The site on the cyanobacterial ribonuclease VapC poses a mixed chemical problem: its largely helical surface combines aromatic side chains with glutamates and arginines. A binder has to cover the nonpolar patches while offering partners to the charges beside them.

Target sequence: MTTAFRCVVDASVAIKQFIRDPLSEKTIELFALLVEPETEFLVPDLFYIEMANILWKYLRAGQLTARQVQEALTFLEGYPLWVFSTVPLMREAVNLGIAYNLTAYDGSYVALAKRLDAPLLTLDRKLFEALATSSLAVFWFDDFPIP

Starting nanobody: QVQLVESGGGLVQAGGSLRLSCAASGRTSSLNTMGWFRQAPGKEREIVGAINWRIGSTYYADSVRGRVTISRDYAQNTVYLQMNSLKPEDTAVYYCAALKRPLISSLTPENPDVYWGQGTQVTVSS

In silico complex, binder last:
Amino acid sequence: MTTAFRCVVDASVAIKQFIRDPLSEKTIELFALLVEPETEFLVPDLFYIEMANILWKYLRAGQLTARQVQEALTFLEGYPLWVFSTVPLMREAVNLGIAYNLTAYDGSYVALAKRLDAPLLTLDRKLFEALATSSLAVFWFDDFPIP
Amino acid sequence: QVQLVESGGGLVQAGGSLRLSCAASGRTSSLNTMGWFRQAPGKEREIVGAINWRIGSTYYADSVRGRVTISRDYAQNTVYLQMNSLKPEDTAVYYCAALKRPLISSLTPENPDVYWGQGTQVTVSS
């Protein structure tokens, strides 16, 4: 299993590593691919604040402890993700939002995936369905086979 | 579908050293947290130390800090516990533990998602 693989992941997928969820094991298997140096996971820089916000919500709901949130944040800081500035993405993110009725936040993930010719993996139903009639490589993560 | 098998236990004199091994089999690529626990007669199972597989961070209990080292051989799917300057108080059954989630603070006896080995006896004579 040494075939090069690259993808854009969003926070709806990545969060599953840290919580009990039916897709937690599959998400952990996806991120385990990063042991291979040719594997590239690509994110816009807003990904980190989105992850932080989701972890904060789990803390407020009592589903994670403060220590667990701090460990998750440390883990994310140590991940070898390819992080892209949103400054050069923002114009296309807005254009994609106009074309497909997306937020600029979601548009930034789509813009990055399009720019780098990489599949976008998501568990955001609205994002996935908005692009269902497009030629863009947006995949529902539950149906995506782990390479 | 993860199995953990400990080895390396035995009798050792105080001041000596011992290396425990934990071989993991099954779907080991999904393991992110591994560690060692021990249980002395009449006492609760307590953590000795743990390692986050991916980022290499470690935790050691205060009672063993400075005397133990956890390491992993990725190719052999084996985690080691090197124990030095052993004391009679270290006498216990030592258990390997593993967890898929990358959170050392979730590696606890109360967590049903933790995989456990069968244990290996370490006896330190005075």
């Amino acid at each position: 299993m040494t075939t090069a693989f690259r993808c854009v992941v969003d926070a709806s997928v990545a969060i599953k590593q840290f919580i009990r969820d039916p897709l937690s094991e599959k998400t952990i298997e996806l991120f385990a691919l990063l042991v291979e140096p040719e594997t590239e996971f690509l994110v816009p820089d807003l990904f980190y604040i989105e992850m932080a916000n989701i972890l904060w919500k789990y803390l407020r709901a009592g589903q994670l402890t403060a220590r667990q949130v701090q460990e998750a944040l440390t883990f994310l800081e140590g991940y070898p993700l390819w992080v892209f500035s949103t400054v050069p993405l923002m114009r296309e993110a807005v254009n994609l939002g106009i074309a497909y009725n997306l937020t600029a936040y979601d548009g930034s993930y789509v813009a990055l995936a399009k720019r780098l010719d990489a599949p976008l993996l998501t568990l955001d139903r609205k994002l996935f369905e908005a692009l269902a009639t497009s030629s863009l490589a947006v995949f529902w993560f539950d149906d995506f086979p782990i390479p | 579908q993860v199995q953990l098998v400990e080895s390396g236990g035995g009798l050792v004199q105080a001041g000596g050293s011992l290396r425990l091994s934990c071989a993991a089999s099954g779907r080991t690529s999904s393991l992110n947290t591994m560690g060692w626990f021990r249980q002395a007669p009449g006492k609760e199972r307590e953590i000795v130390g743990a390692i986050n597989w991916r980022i290499g961070s470690t935790y050691y209990a205060d009672s063993v800090r400075g005397r133990v080292t956890i390491s992993r051989d990725y190719a052999q799917n084996t985690v080691y516990l090197q124990m030095n300057s052993l004391k009679p108080e270290d006498t216990a059954v030592y258990y390997c533990a593993a967890l898929k989630r990358p959170l050392i603070s979730s590696l606890t006896p109360e967590n049903p998602d933790v995989y456990w080995g069968q244990g290996t006896q370490v006896t330190v004579s005075s």

All structures and binding outcomes here are computational estimates, and none has been measured. Numbering runs sequentially along each chain, without an antibody scheme, and substitutions are always in the binder.

At the start, the binder's CDR2 rests around target F75, while CDR3 covers target F18 and hydrogen-bonds to Q68 and E71. Salt bridges join binder R27 to target E25 and E29, binder K100 to target E25, and binder D113 to target R20.

The first variant combines L103I and D113Y, and the predicted loss is large. In CDR3, L103 lies against target F18, Q68, E71 and A72, and D113 pairs with target R20. Isoleucine stays hydrophobic, whereas tyrosine gives up the negative charge. The missing salt bridge is a plausible cause, but the variant has no reliable pose to check this against.

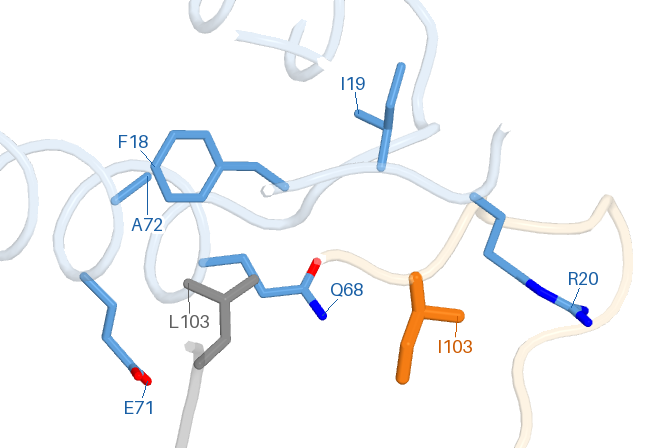
L103I laid onto the earlier pose near target F18, Q68, E71 and A72, with the old side chain gray, the new one orange and target residues blue. In every panel, a dashed line is a polar contact in that particular model; some don't hold up in repeat predictions, and the text doesn't count them.

With R27F and I104Y, the modelled interaction gets much weaker. Phenylalanine cannot replace the salt bridges from CDR1 to target E25 and E29. Binder I104 bonds to target E71 through its backbone, which tyrosine could in principle preserve if its ring found room. The variant cannot be placed with confidence, so its new contacts are unknown.

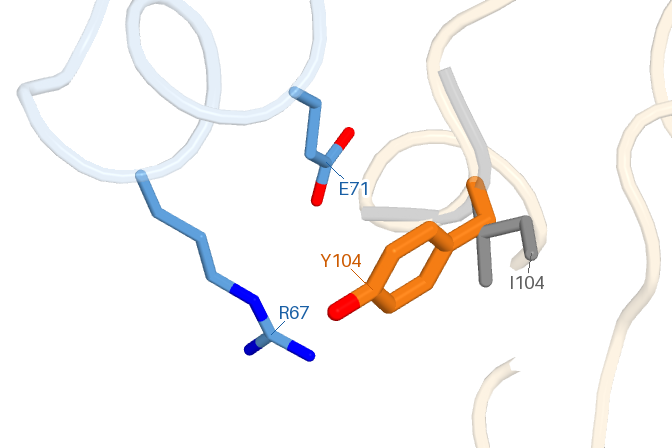
I104Y beside target R67 and E71.

R54L with R101P is predicted to be harmless, though no improvement. In CDR2, leucine keeps the contact with target Y79 and trades A32 and F75 for L34 and V35. In CDR3, proline settles against target I28, which the arginine only grazed. Binder Y74 also reaches target V35, while binder L103 loses target Q68. These exchanges may roughly cancel, and the starting design is kept.

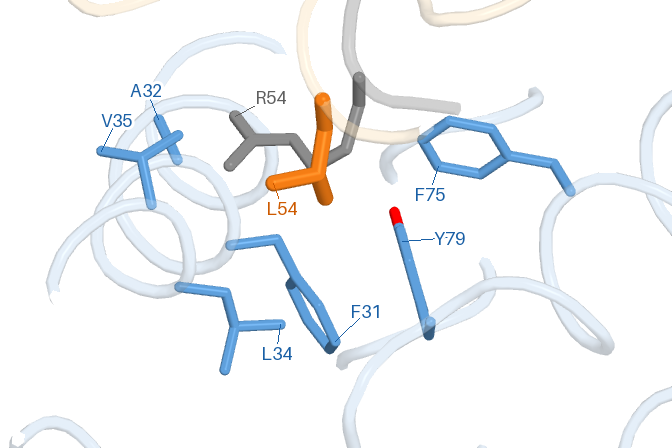
R54L among target A32, L34, V35, F75 and Y79.

Pairing R27N with L103F leaves predicted binding about the same. Asparagine loses the salt bridges to target E25 and E29 and only brushes E29. Phenylalanine keeps the leucine's neighbours and extends to target L64. Extra packing may offset the lost charge pairs, but neither substitution is carried forward.

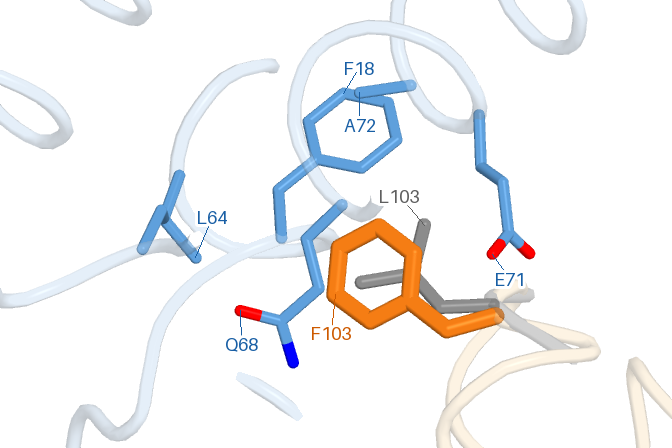
L103F with target F18, L64, Q68, E71 and A72.

The variant with N32R and S105G is expected to be a far weaker binder. N32 in CDR1 lies at the edge of target I28 and F75, nonpolar company for a long, charged arginine. Binder S105 bonds to target E71 through both backbone and side chain, and glycine removes the hydroxyl while loosening the loop. No dependable pose emerges, and either change could be responsible.

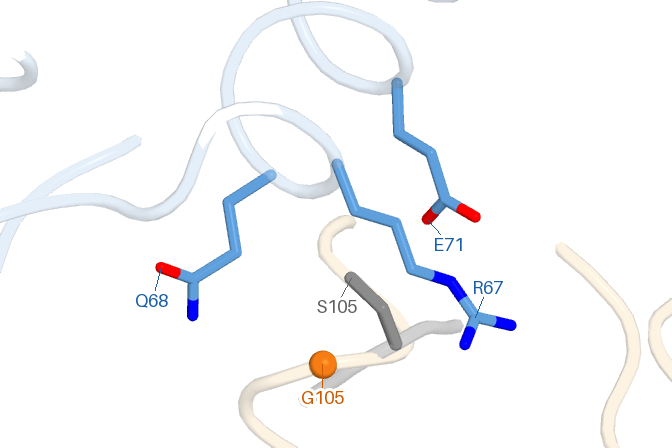
S105G near target R67, Q68 and E71.

Together, S105Q and S106Y bring a large predicted loss. These CDR3 serines hydrogen-bond to target E71 and Q68, respectively. Both replacements can form hydrogen bonds, but their polar groups sit farther from the backbone. The close approach to this helix may require small residues, although the variant's own placement is uncertain.

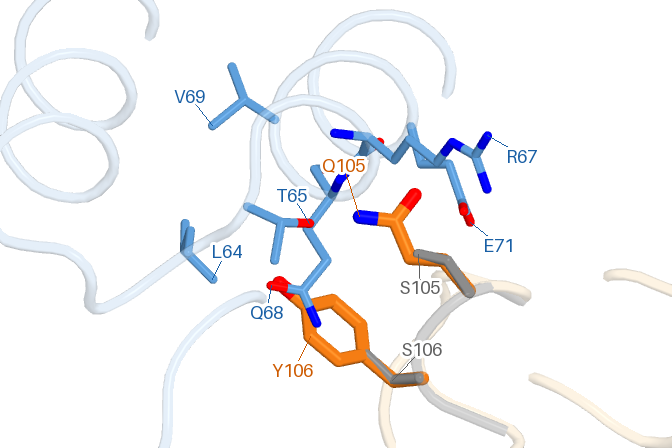
S105Q and S106Y laid onto the earlier pose beside target L64, R67, Q68 and E71.

R54L with K100R is predicted to be harmful. Leucine contacts target L34 and Y79, again giving up A32 and F75. In CDR3, R100 retains the lysine's packing and salt bridge with target E25, and binder S30 gains a contact with target E29. Unlike in the earlier R54L variant, the leucine does not pack against target V35, but the contacts do not clearly explain the decline.

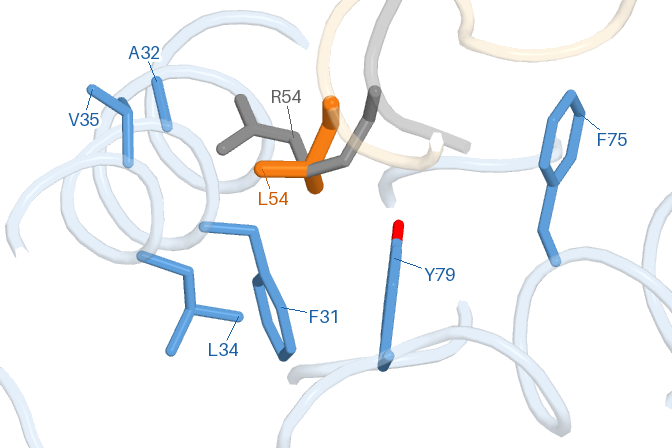
R54L shown with target A32, L34, V35, F75 and Y79.

When S30F and I104S are combined, the modelled interaction becomes far weaker. S30 in CDR1 only skims target I28 and E29, and phenylalanine would put a bulky ring beside that carboxylate. Serine at 104 can still offer a backbone bond to target E71, but may support the loop's shape less well. Without a credible pose, both explanations remain conjecture.

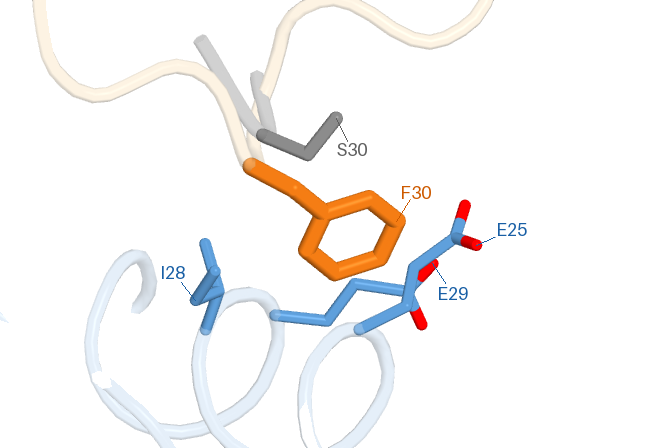
S30F laid onto the earlier pose near target E25, I28 and E29.

R54L and I55T, adjacent in CDR2, give a large predicted loss. The original pair covers target A32, T74, F75, G78 and Y79. Threonine is smaller and more polar than isoleucine, so shortening both residues may leave too little cover around target F75. The new contacts cannot be assigned reliably.

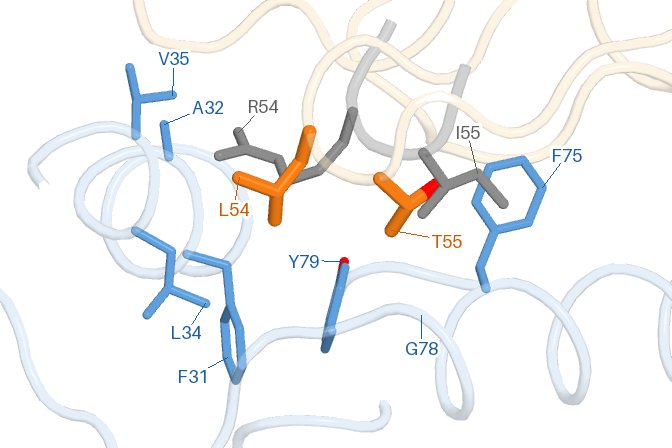
R54L and I55T near target A32, V35, F75, G78 and Y79.

I55H plus K100I is predicted to be very harmful. Histidine brings a polar ring to the spot where isoleucine meets target T74, F75 and G78, and isoleucine at 100 cannot form a salt bridge with target E25. Separate parts of the interface change at once, and no trustworthy pose remains to tell their effects apart.

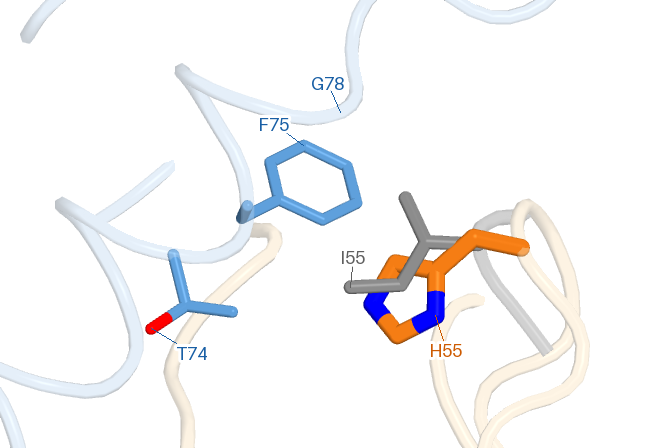
I55H laid onto the earlier pose against target T74, F75 and G78.

A variant carrying K100I and D113Y is expected to bind much more weakly. CDR3 loses the charges that pair with target E25 and R20, and the complex has no well-defined arrangement. Placing uncharged bulk next to those target residues probably restricts their access to water without supplying a countercharge.

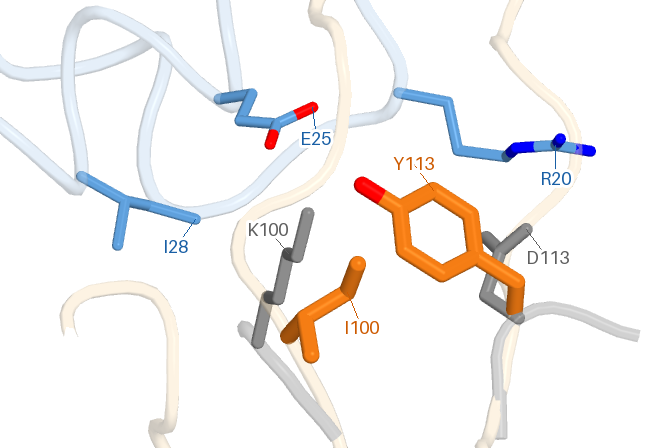
K100I and D113Y laid onto the earlier pose with target R20, E25 and I28.

For R27W with S106L, the predicted loss is large. Tryptophan lacks the charge that suits target E25 and E29, and leucine lacks the hydroxyl that bonds to target Q68. No convincing pose is found. Since R27 was replaced without a net penalty alongside L103F, the loss of its charge may not be the whole explanation.

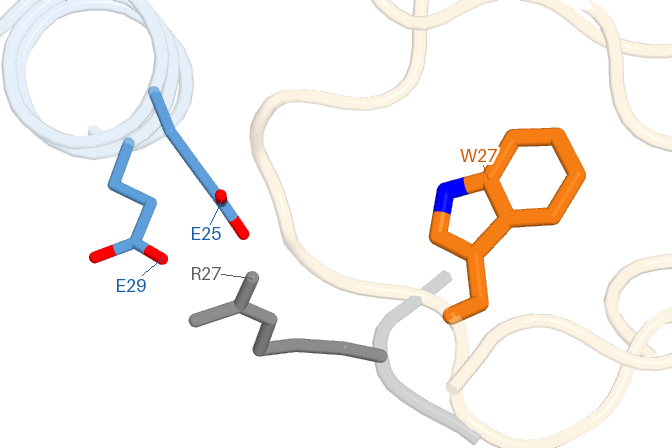
R27W laid onto the earlier pose beside target E25 and E29.

R54S and D113G make the modelled interaction much weaker. Serine is probably too short to span target A32, F75 and Y79 as the arginine does, and glycine offers nothing to target R20. Packing and charge pairing may both suffer, though the resulting geometry is unresolved.

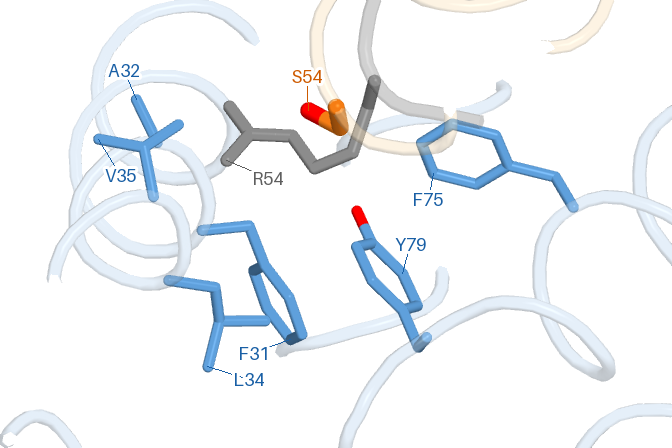
R54S near target A32, F75 and Y79.

I104D with D113E is predicted to be strongly harmful. Aspartate adds a negative charge where the binder's backbone bonds to target E71, inviting repulsion. Glutamate keeps the charge that pairs with target R20, but its extra length may misalign the pair. With no reliable pose, neither can be singled out.

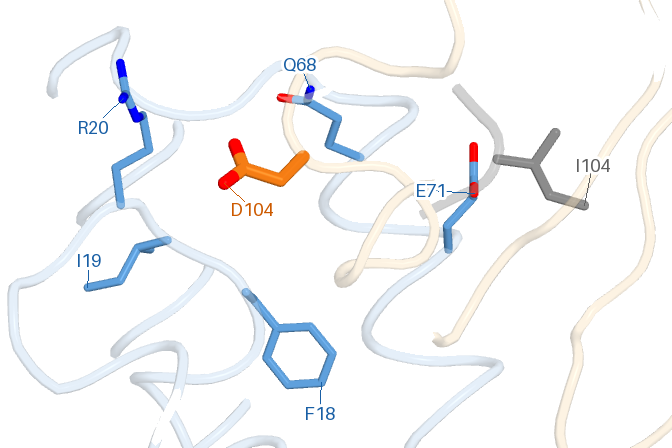
I104D laid onto the earlier pose near target F18, R20, Q68 and E71.

S29K with L103I yields a predicted gain. In CDR1, lysine only grazes target A32, as serine did, and I103 meets the same target residues as the leucine: F18, Q68, E71 and A72. The contacts therefore do not explain the improvement, although a positive charge might be attracted from a distance to target E25 and E29. The result also casts suspicion on D113Y in the first variant. Both S29K and L103I are carried forward in the best design so far.

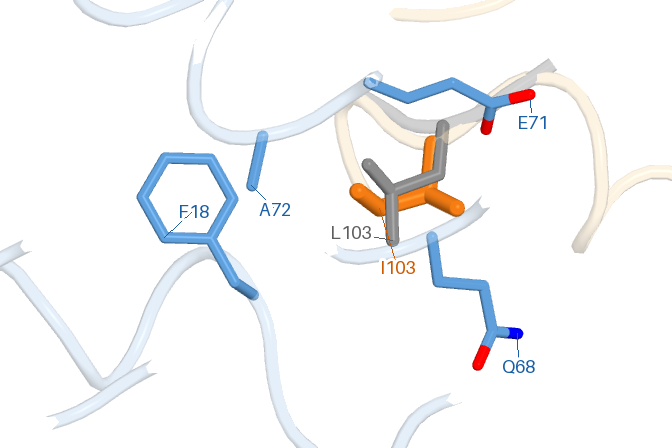
L103I among target F18, Q68, E71 and A72.

Adding R101L and I103Y to that design makes the modelled interaction stronger. Binder R101 touched target F18 but sat near the like charge of target R20. Leucine removes that charge, keeps target F18 and adds I19. Tyrosine at 103 retains the isoleucine's contacts, reaches target L64 and hydrogen-bonds to the backbone of target F18.

Binder R27 also gains packing against target E25 and E29, and recovers a salt bridge to E25 that the preceding design lacked. Relief of repulsion and a better-filled pocket may both contribute, and this variant becomes the best design so far.

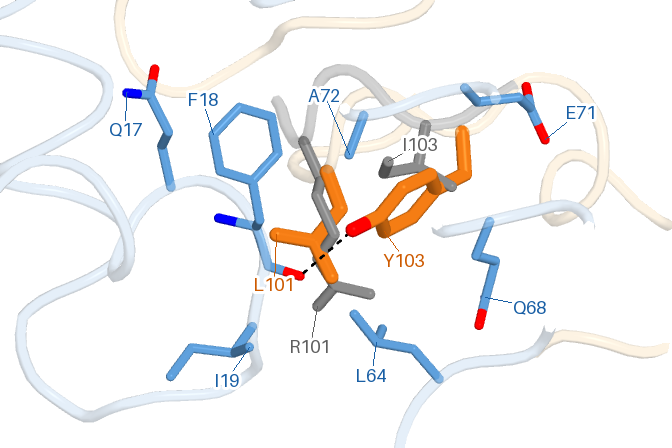
R101L and I103Y with target F18, I19, L64, Q68, E71 and A72.

On that background, K100R with P102K produces a large predicted loss. Binder K100 pairs with target E25, an interaction arginine preserved earlier. Binder P102 lies against target F18 and F75, and lysine would put a flexible, charged chain by those rings. That makes P102K a chemically plausible cause, but the pose is uncertain and K100R also appeared in a variant predicted to be weaker. Neither is kept.

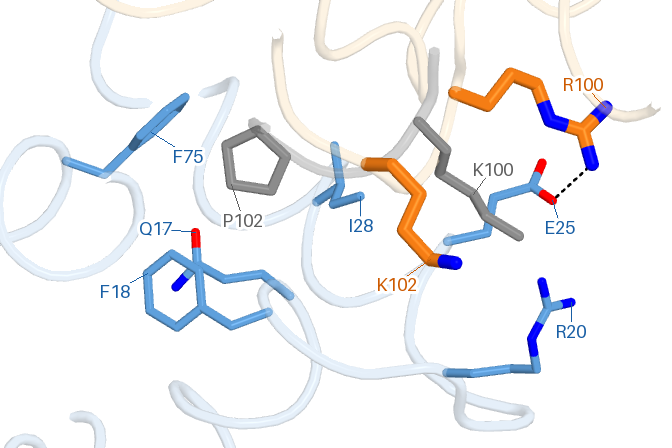
K100R and P102K near target F18, R20, E25 and F75.

The best design overall carries S29K, R101L and L103Y relative to the start. It is expected to be a far stronger binder than the starting nanobody, with moderate confidence in its modelled interface.

Final sequence: QVQLVESGGGLVQAGGSLRLSCAASGRTKSLNTMGWFRQAPGKEREIVGAINWRIGSTYYADSVRGRVTISRDYAQNTVYLQMNSLKPEDTAVYYCAALKLPYISSLTPENPDVYWGQGTQVTVSS

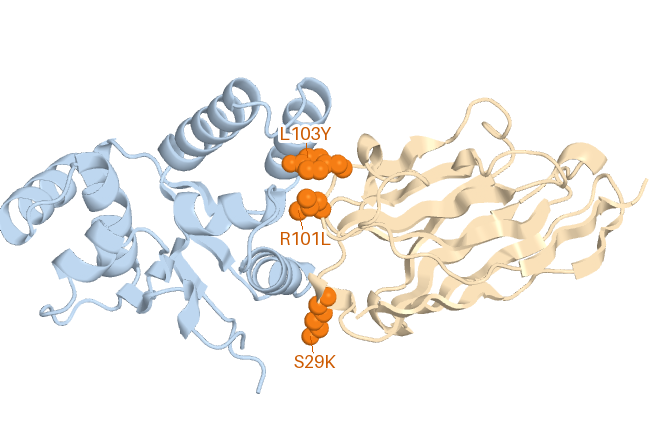
The whole final complex, with the target pale blue, the binder pale orange and the side chains that differ from the start as orange spheres.

The predictions favor a binder that covers target F18 and F75 with well-fitted, largely nonpolar surfaces. In CDR3, this means an uncharged hydrophobic residue at 101, proline at 102 and a large side chain at 103, where tyrosine offers both packing and a hydrogen bond. In CDR2, N52, the long R54 and the hydrophobic I55 cover the region around target F75. Around this core, the predictions favor complementary charges: binder R27 and K100 facing the target's E25 and E29 patch, and binder D113 facing target R20. They also favor keeping I104 and the small serines at 105 and 106, which hold the loop against target E71 and Q68.

The changes to avoid appear to be removing the CDR3 salt bridges, shrinking the CDR2 side chains, replacing those serines, and putting charge against the aromatic core or beside a like charge. Because every variant changes two residues, these preferences are inferred from pairs of substitutions.